Changing a minibinder against a YtkA-like domain-containing protein

The target is a YtkA-like domain-containing protein from a Campylobacterales bacterium, possibly just one domain of it: MFDKHYTIELKNVKELKLPAKYQNVYAKRSLQNPIELKDGNNSFSYSITQKDGNVVPTAQVDFLLTRPHTRVDDQLEQNVTLSNNLYVTKPMVIDKEGRYTLQLKVTIGKLIGYLETAAYLKK

The starting design is an 86-residue minibinder: MKFSEKYLKLAIKLFELADHMDEKDAKSLLKMFIKMVMGDKNISEKTKKSLDEILEEVENSNEIDKDAVLNVFEFLIFKLDEEEEQ

Modelled complex:
Amino acid sequence: MFDKHYTIELKNVKELKLPAKYQNVYAKRSLQNPIELKDGNNSFSYSITQKDGNVVPTAQVDFLLTRPHTRVDDQLEQNVTLSNNLYVTKPMVIDKEGRYTLQLKVTIGKLIGYLETAAYLKK
Amino acid sequence: MKFSEKYLKLAIKLFELADHMDEKDAKSLLKMFIKMVMGDKNISEKTKKSLDEILEEVENSNEIDKDAVLNVFEFLIFKLDEEEEQ
Repeated sequence: MFDKHYTIELKNVKELKLPAKYQNVYAKRSLQNPIELKDGNNSFSYSITQKDGNVVPTAQVDFLLTRPHTRVDDQLEQNVTLSNNLYVTKPMVIDKEGRYTLQLKVTIGKLIGYLETAAYLKK
Repeated sequence: MKFSEKYLKLAIKLFELADHMDEKDAKSLLKMFIKMVMGDKNISEKTKKSLDEILEEVENSNEIDKDAVLNVFEFLIFKLDEEEEQ
């Protein structure tokens, strides 16, 4: 199982402060703190490490920026490259206010892992 | 009381109700709520524009599932909360 061997983390992000009064909404969605997107160019950095903390340099990393209610604005990057021990996407322009989902697919040998992150652009 | 506060409270309740509905009914509930908020003259034009864009995208989607409906409700709750806090 992927999670026994590897850890995926989204790095260098601004988390949105979630008001405590909406905890029932968050609990039902299993959402932790979503991240804040920038109006304009965004780049996303992922750490992919073994249990010992060492970077996995040979992962196949595919990234999708999508919206929950439409696929018209999907932005896909396959084979995200490793730079300075982080898998860093190319810049992606985000200019519509709303809810986004960041979907990462990581393949290492025969194992496949996923990370999904909620995000918002608020203007 | 700010007019956005009543819609925020309603949005939270409708989110909870939609979670117990099937996909078709949840989508209808979302569209009804958006239209209701857009029809209120006291909601800012910025917010009405955002809601109109979301409504058009929801209406033009053939494959929006219940999880997507709930994610849109989630955004509406945050947007209305932001408008209340200003």

All structures and shifts in binding described here come from computation, not from experiment.

What does Phe15Tyr, in the binder's first helix, do to the starting design?

Result: Predicted binding is essentially unchanged. The change adds a hydroxyl to an aromatic ring, but neither version settles into a reliable position on the target, so there are no contacts to compare. The starting design remains the baseline, the best design so far, on which the next candidate is built.

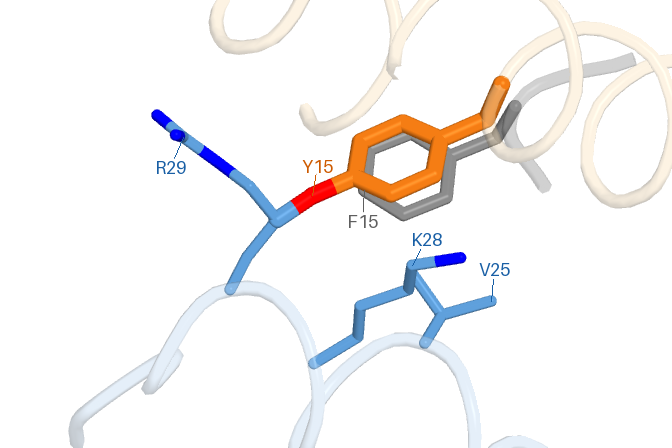
Phe15Tyr with target Val25, Lys28 and Arg29, showing the old side chain in gray, the new one in orange and the target's residues in blue. The close-ups each come from a single predicted structure, whose polar contacts are dashed; the discussion ignores those that don't recur across predictions.

How does the same substitution fare in the binder's fourth helix, as Phe78Tyr?

Result: This candidate ranks better and becomes the baseline. With Phe78 the binder's placement is uncertain, whereas Tyr78 rests against the target's loop residues Leu16, Leu18 and Lys122 and its strand residue Tyr120. A ring tipped with a hydroxyl plausibly suits a site that mixes greasy and polar groups.

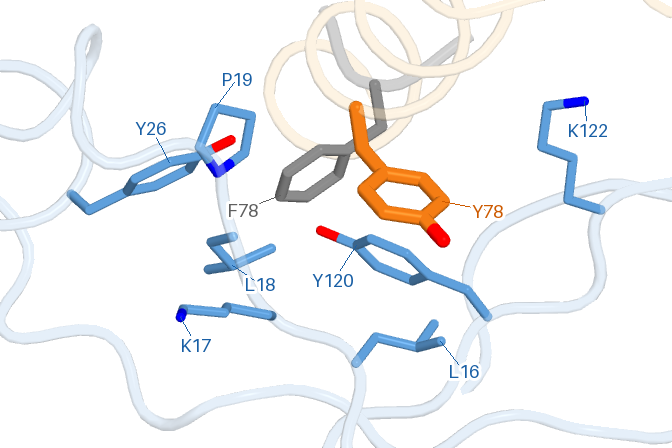
Phe78Tyr among target Leu16, Leu18, Tyr120 and Lys122.

What follows from Glu57Ala, in the binder's third helix?

Result: Predicted binding is reduced. Glu57 forms salt bridges with the target's loop residues Arg67 and Lys96, and it both hydrogen-bonds to and lies against target His69. With alanine, the model no longer places the binder with confidence. The glutamate therefore looks like an anchor, even though the target's like-charged Asp73 is close by, and it stays.

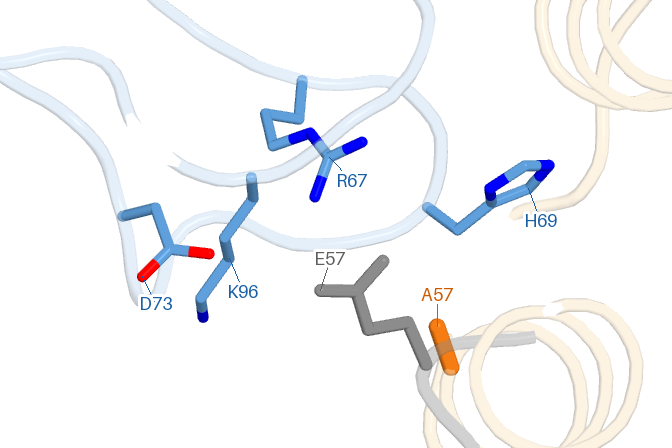
Glu57Ala with target Arg67, His69, Asp73 and Lys96.

What happens with Phe15Leu, in the first helix?

Result: The candidate comes out behind in the prediction. In the baseline, Phe15 lies against Val25 and Arg29 on a target helix, while leucine reaches only Arg29. Leucine is still hydrophobic, but it probably covers this surface less well than a broad ring does. Phe15 is retained.

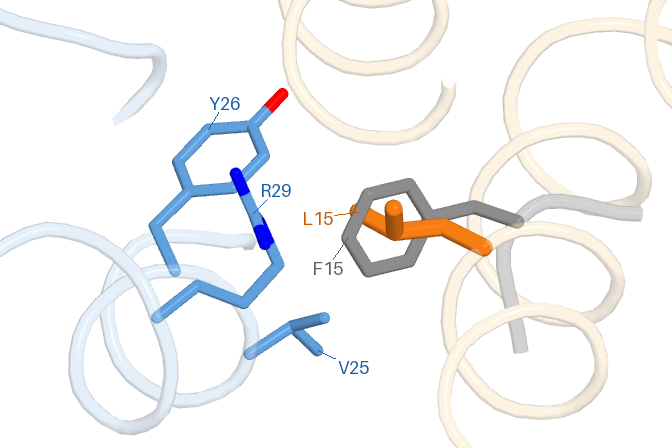
Phe15Leu beside target Val25, Tyr26 and Arg29.

How does Asp67Thr, in the fourth helix, compare with the baseline?

Result: It ranks worse and is dropped. Binder Asp67 makes a salt bridge with target Arg29, which the uncharged threonine only grazes. Binder Glu74 also leaves Arg29 for the target's Arg99 and Tyr120, while binder Leu70 loses touch with Arg29 and binder Lys79 with target Glu97. Giving up a charge pair with nothing to replace it at position 67 is a likely cause.

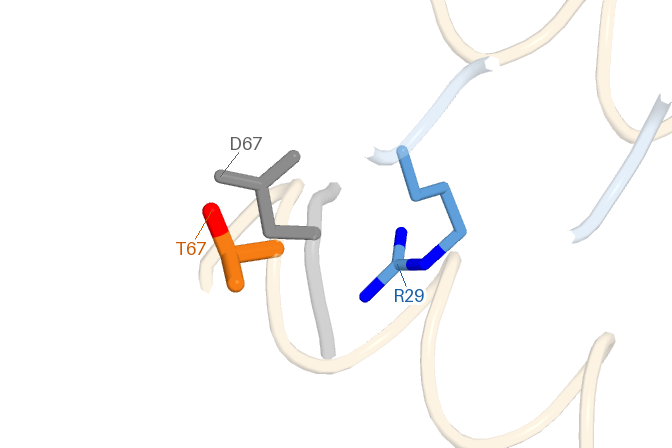
Asp67Thr next to target Arg29.

What is the effect of Asp81Tyr, farther along the fourth helix?

Result: Predicted affinity stays about level, and the change is not kept. Asp81 sits against target Pro19 and Tyr22, and tyrosine extends that contact to Leu18. Binder Glu74 again trades target Arg29 for Arg99 and Tyr120. Touching more of the target does not by itself improve the prediction.

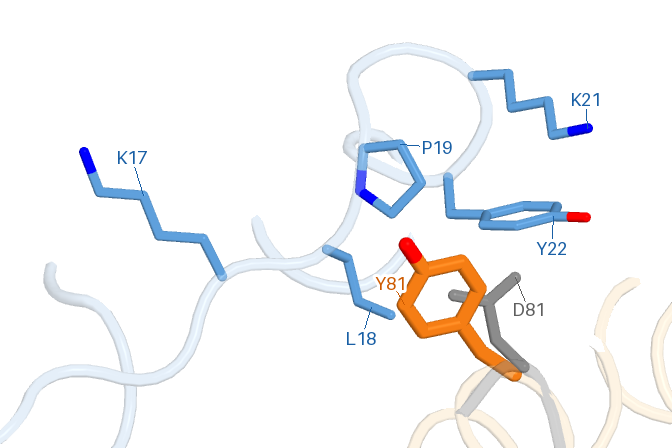
Asp81Tyr with target Leu18, Pro19, Lys21 and Tyr22.

And what of Asp81Ser at the same position?

Result: Predicted binding is improved, and Ser81 joins the baseline. Serine touches the same target residues as aspartate, Pro19 and Tyr22, so the contacts do not explain the gain. Perhaps a small neutral group is easier to bury against these rings than a charged one. Tyrosine is neutral too and brings no gain, so size may also matter.

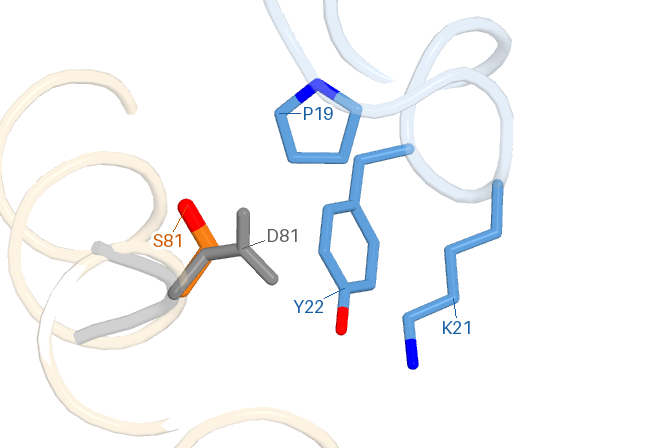
Asp81Ser near target Pro19, Lys21 and Tyr22.

What does Phe75Tyr do in the middle of the fourth helix?

Result: The ranking is about the same, so Phe75 stays in the baseline. Phenylalanine lies on target Glu97, Gly98 and Tyr120. Tyrosine keeps these, reaches Arg99, and hydrogen-bonds to Glu97 and the backbone of Leu121. Elsewhere, binder Ile77 meets target Tyr26, while binder Lys46 loses its hydrogen bond to the backbone of target Lys123. The new bonds may only repay the cost of taking the hydroxyl out of water.

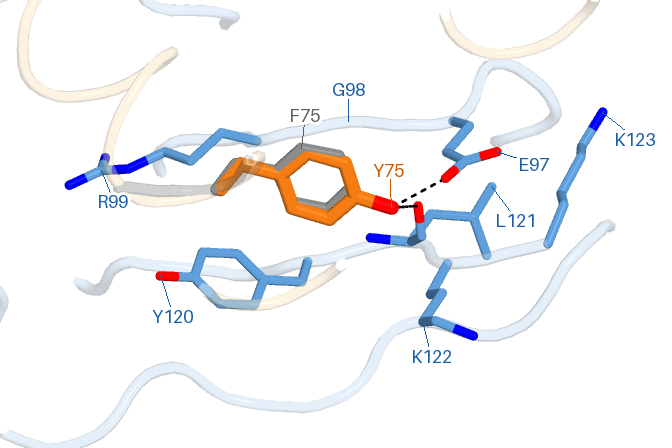
Phe75Tyr with target Glu97, Gly98, Arg99, Tyr120 and Leu121.

How do Ser50Val in the third helix and Asn71Asp in the fourth fare together?

Result: The pair comes out ahead in the prediction, and both changes are carried forward. Val50 rests on target Glu97, to which serine made a hydrogen bond. Asn71 hydrogen-bonded to target Arg29, whereas Asp71 forms salt bridges with both Arg29 and Arg99 and still lies against Pro68 and Arg99. Binder Glu74 switches its salt bridge from Arg29 to Arg99. An acid between arginines makes chemical sense, but this candidate cannot separate the effects of its two changes.

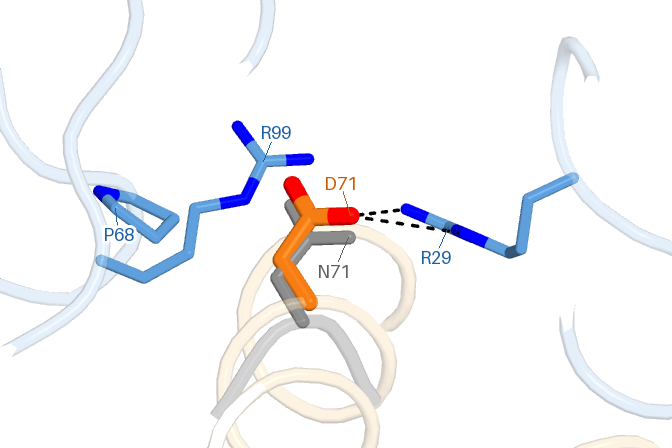
Asn71Asp with target Arg29, Pro68 and Arg99.

What comes of combining Glu57Asp in the third helix with Ser81Arg in the fourth?

Result: Predicted affinity is lower, and neither change is kept. Asp57 still touches target His69 and Thr70 and remains near Asp73, but it loses the salt bridges to Arg67 and Lys96 and the hydrogen bond to His69. The shorter acid apparently cannot reach them. Arg81 contacts target Pro19 and Tyr22 just as serine does. In the first helix, binder Phe15 and Asp19 pick up target Lys28, while binder Ile12 lets go of Val25. The losses at position 57 echo the alanine candidate, though Arg81 may share the blame.

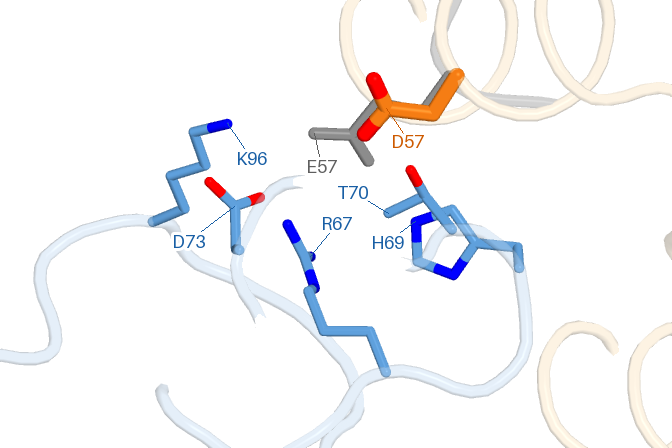
Glu57Asp with target Arg67, His69, Thr70, Asp73 and Lys96.

How does the design respond to Asp71Val with Ser81Asp, both in the fourth helix?

Result: It ranks far worse, and the baseline stands. Valine stays against target Pro68 and Arg99 but cannot form Asp71's salt bridges to Arg29 and Arg99. Asp81 pairs with target Lys21 and leaves Pro19, while binder Glu84 loses its own pairing with Lys21. Both changes are suspect, since one removes an acid from between positive charges and the other undoes an earlier gain.

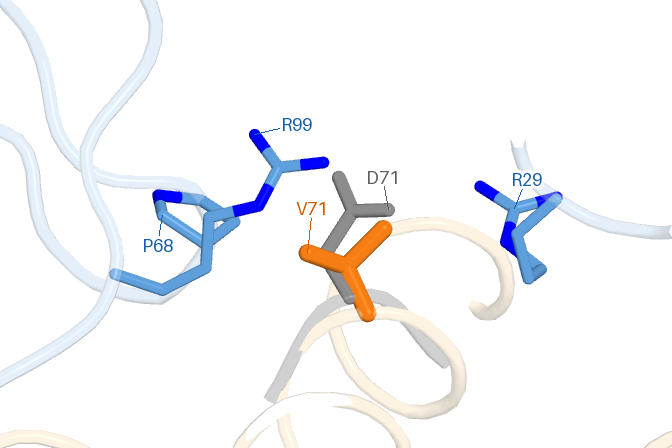
Asp71Val beside target Arg29, Pro68 and Arg99.

What about Glu74Ala together with Lys79Pro, also in the fourth helix?

Result: Predicted binding is greatly reduced, so both are discarded. Glu74 lies against target Tyr26 and pairs with Arg99, whereas alanine has only a backbone hydrogen bond to Tyr26. Lys79 forms a salt bridge with target Glu97, whereas proline just brushes Tyr120. Binder Asp67 also loses its hold on target Arg29. Proline tends to disrupt helices, which could compound the lost charge pairs, but the share of each change is unknown.

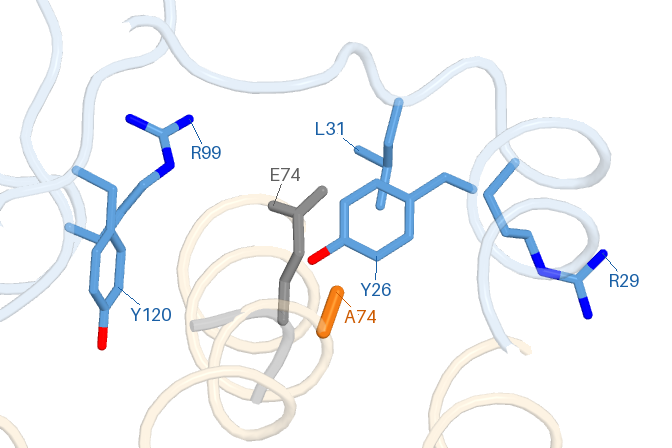
Glu74Ala with target Tyr26, Arg29 and Arg99.

Where does Lys46Glu, a charge reversal in the third helix, leave the design?

Result: Predicted binding is little changed, and Lys46 stays. The lysine touches target Lys123 and hydrogen-bonds to its backbone, while glutamate finds no lasting partner. Binder Glu74 swings from target Arg99 back to Arg29. The contact with Lys123, at the very end of the target chain, seems to contribute little.

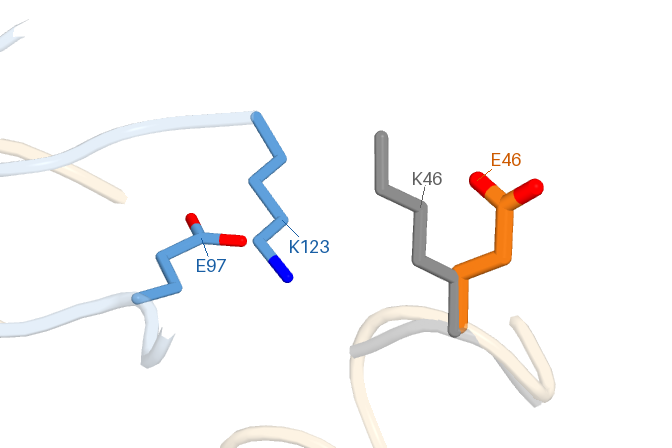
Lys46Glu near target Glu97 and Lys123.

What happens when Ile12Val in the first helix is paired with Glu84Asp in the fourth?

Result: The candidate ranks about level with the baseline and is not adopted. Both side chains become shorter. Val12 keeps isoleucine's contacts with target Tyr22 and Val25, but Asp84 gives up glutamate's salt bridge to Lys21 and hydrogen bond to Tyr22. Unless the changes offset each other, these polar contacts near the binder's end appear dispensable.

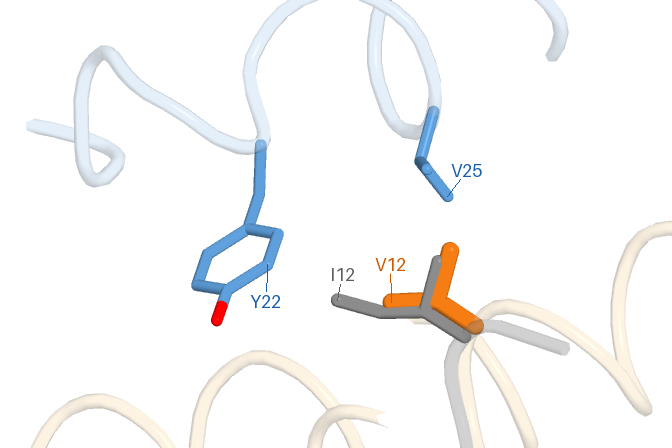
Ile12Val with target Tyr22 and Val25.

What does reversing a charge in the fourth helix with Asp67Lys do?

Result: Predicted affinity is higher, and Lys67 enters the baseline. Aspartate holds target Arg29 through a salt bridge and a backbone hydrogen bond. Lysine pairs instead with Glu116 on a target strand, despite coming close to the like-charged Arg99. Binder Glu74 moves from Arg99 to Arg29, and binder Tyr78 gains a hydrogen bond to target Lys122. Taken with the threonine candidate, this suggests that position 67 benefits from a charge pair, and that Glu116 is the better partner in this baseline.

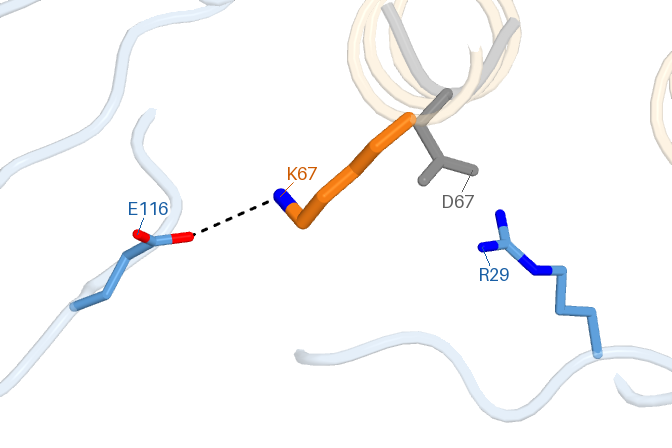
Asp67Lys with target Arg29 and Glu116.

How does Phe75Met, in the fourth helix, perform?

Result: It comes out far behind in the prediction and is dropped. Methionine still touches target Gly98, Arg99 and Tyr120 but loses Glu97. Binder Leu70 and Glu74 lose contact with target Arg29, which binder Glu16 picks up, and binder Asp71 comes near the like-charged target Glu116. A flat, rigid ring probably fits over Gly98, which has no side chain, much better than a flexible chain does.

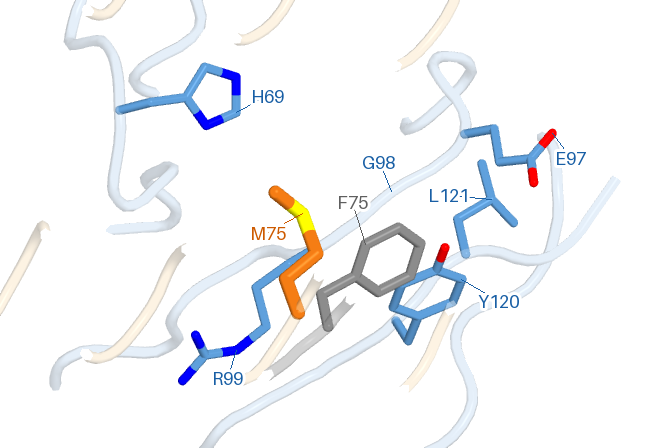
Phe75Met with target Glu97, Gly98, Arg99 and Tyr120.

What follows from Asp71Arg, another charge reversal in the fourth helix?

Result: Predicted affinity is much lower, and Asp71 is retained. Both residues lie against target Pro68 and Arg99, but arginine puts a positive charge beside Arg99 where aspartate forms a salt bridge. Binder Leu70 also comes away from target Arg29. Attraction turned to repulsion is the likely reason, and because this change is made alone, it is the clearest evidence on the charge that suits position 71.

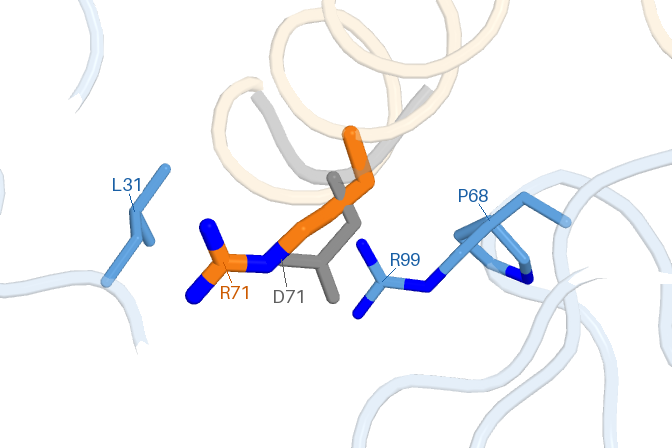
Asp71Arg with target Leu31, Pro68 and Arg99.

What is the effect of Leu8Tyr, in the first helix?

Result: Predicted binding holds about steady, and Leu8 stays. Both side chains rest on target Tyr22, and tyrosine adds a hydrogen bond to it. Water may satisfy these polar groups about as well as they satisfy each other.

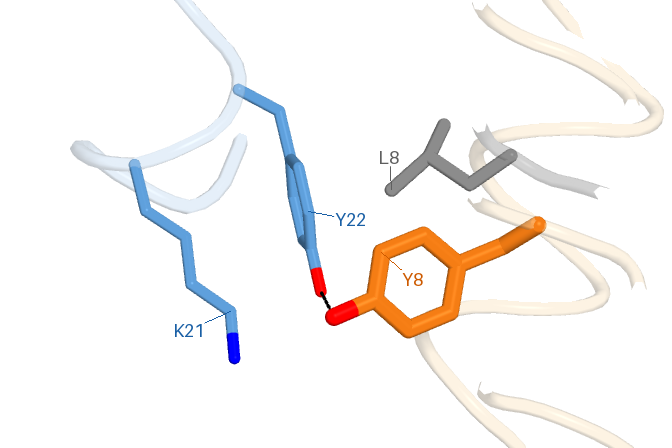
Leu8Tyr beside target Lys21 and Tyr22.

How does Phe75Tyr fare on a baseline that now carries Val50, Lys67 and Asp71?

Result: This time it ranks better and is kept. Tyr75 lies on target Gly98, Arg99 and Tyr120, without phenylalanine's contact with Glu97 or the hydrogen bonds it made in the earlier candidate. Binder Lys67 is no longer close to target Arg99, which may ease repulsion, but binder Leu70 leaves target Arg29 and binder Tyr78 loses its hydrogen bond to target Lys122. The contacts offer no clear explanation. Since the same change was neutral before, its value seems to depend on the rest of the binder.

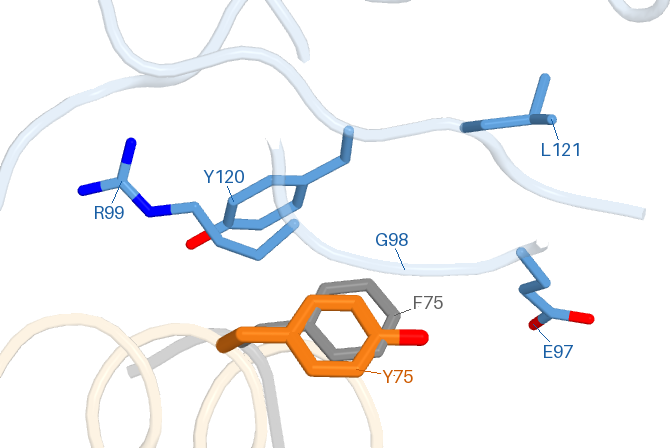
Phe75Tyr with target Glu97, Gly98, Arg99 and Tyr120.

That candidate is the best overall, combining Ser50Val, Asp67Lys, Asn71Asp, Phe75Tyr, Phe78Tyr and Asp81Ser. It ranks far better than the starting design, and its interface is predicted with confidence.

Its sequence is: MKFSEKYLKLAIKLFELADHMDEKDAKSLLKMFIKMVMGDKNISEKTKKVLDEILEEVENSNEIDKKAVLDVFEYLIYKLSEEEEQ

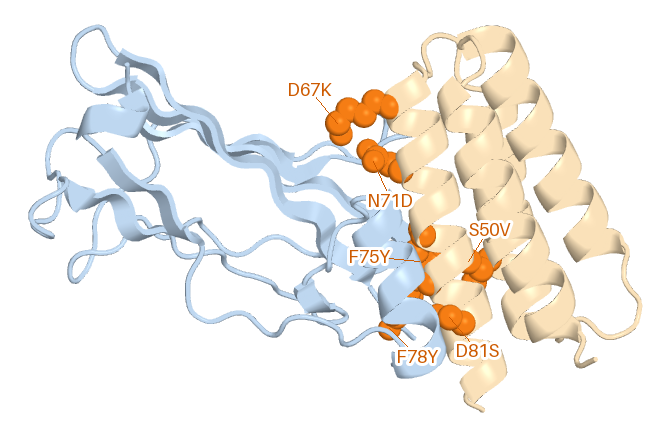
The whole final complex, with the target in pale blue, the binder in pale orange and the side chains that differ from the start as orange spheres.

For this target, the predictions favor an interface carried mainly by the binder's fourth helix, with aromatic rings flanked by matched charges. Tyrosine is preferred at binder position 78, against target Leu16, Leu18, Tyr120 and Lys122. Position 75 needs a ring over target Gly98, Arg99 and Tyr120, with tyrosine ahead in the final setting. Position 71 favors aspartate facing target Arg99, position 67 a lysine reaching target Glu116, and position 81 a small neutral serine beside target Pro19. The third helix supplies Glu57, an acid long enough to reach target Arg67, Lys96 and His69, while the first helix does better with phenylalanine than leucine at position 15. Binder positions 8, 12, 46 and 84 appear tolerant of the changes tried.

The predictions argue against removing the acid at position 57, putting a positive charge at 71, replacing the ring at 75 with a flexible chain, or using threonine at 67. Shortening Glu57, removing Glu74 and placing proline at 79 also look risky, though each is tested only alongside another change. Extra hydrogen bonds or bulk do not reliably raise predicted affinity, and a change that is neutral on one baseline can be worth trying again on another.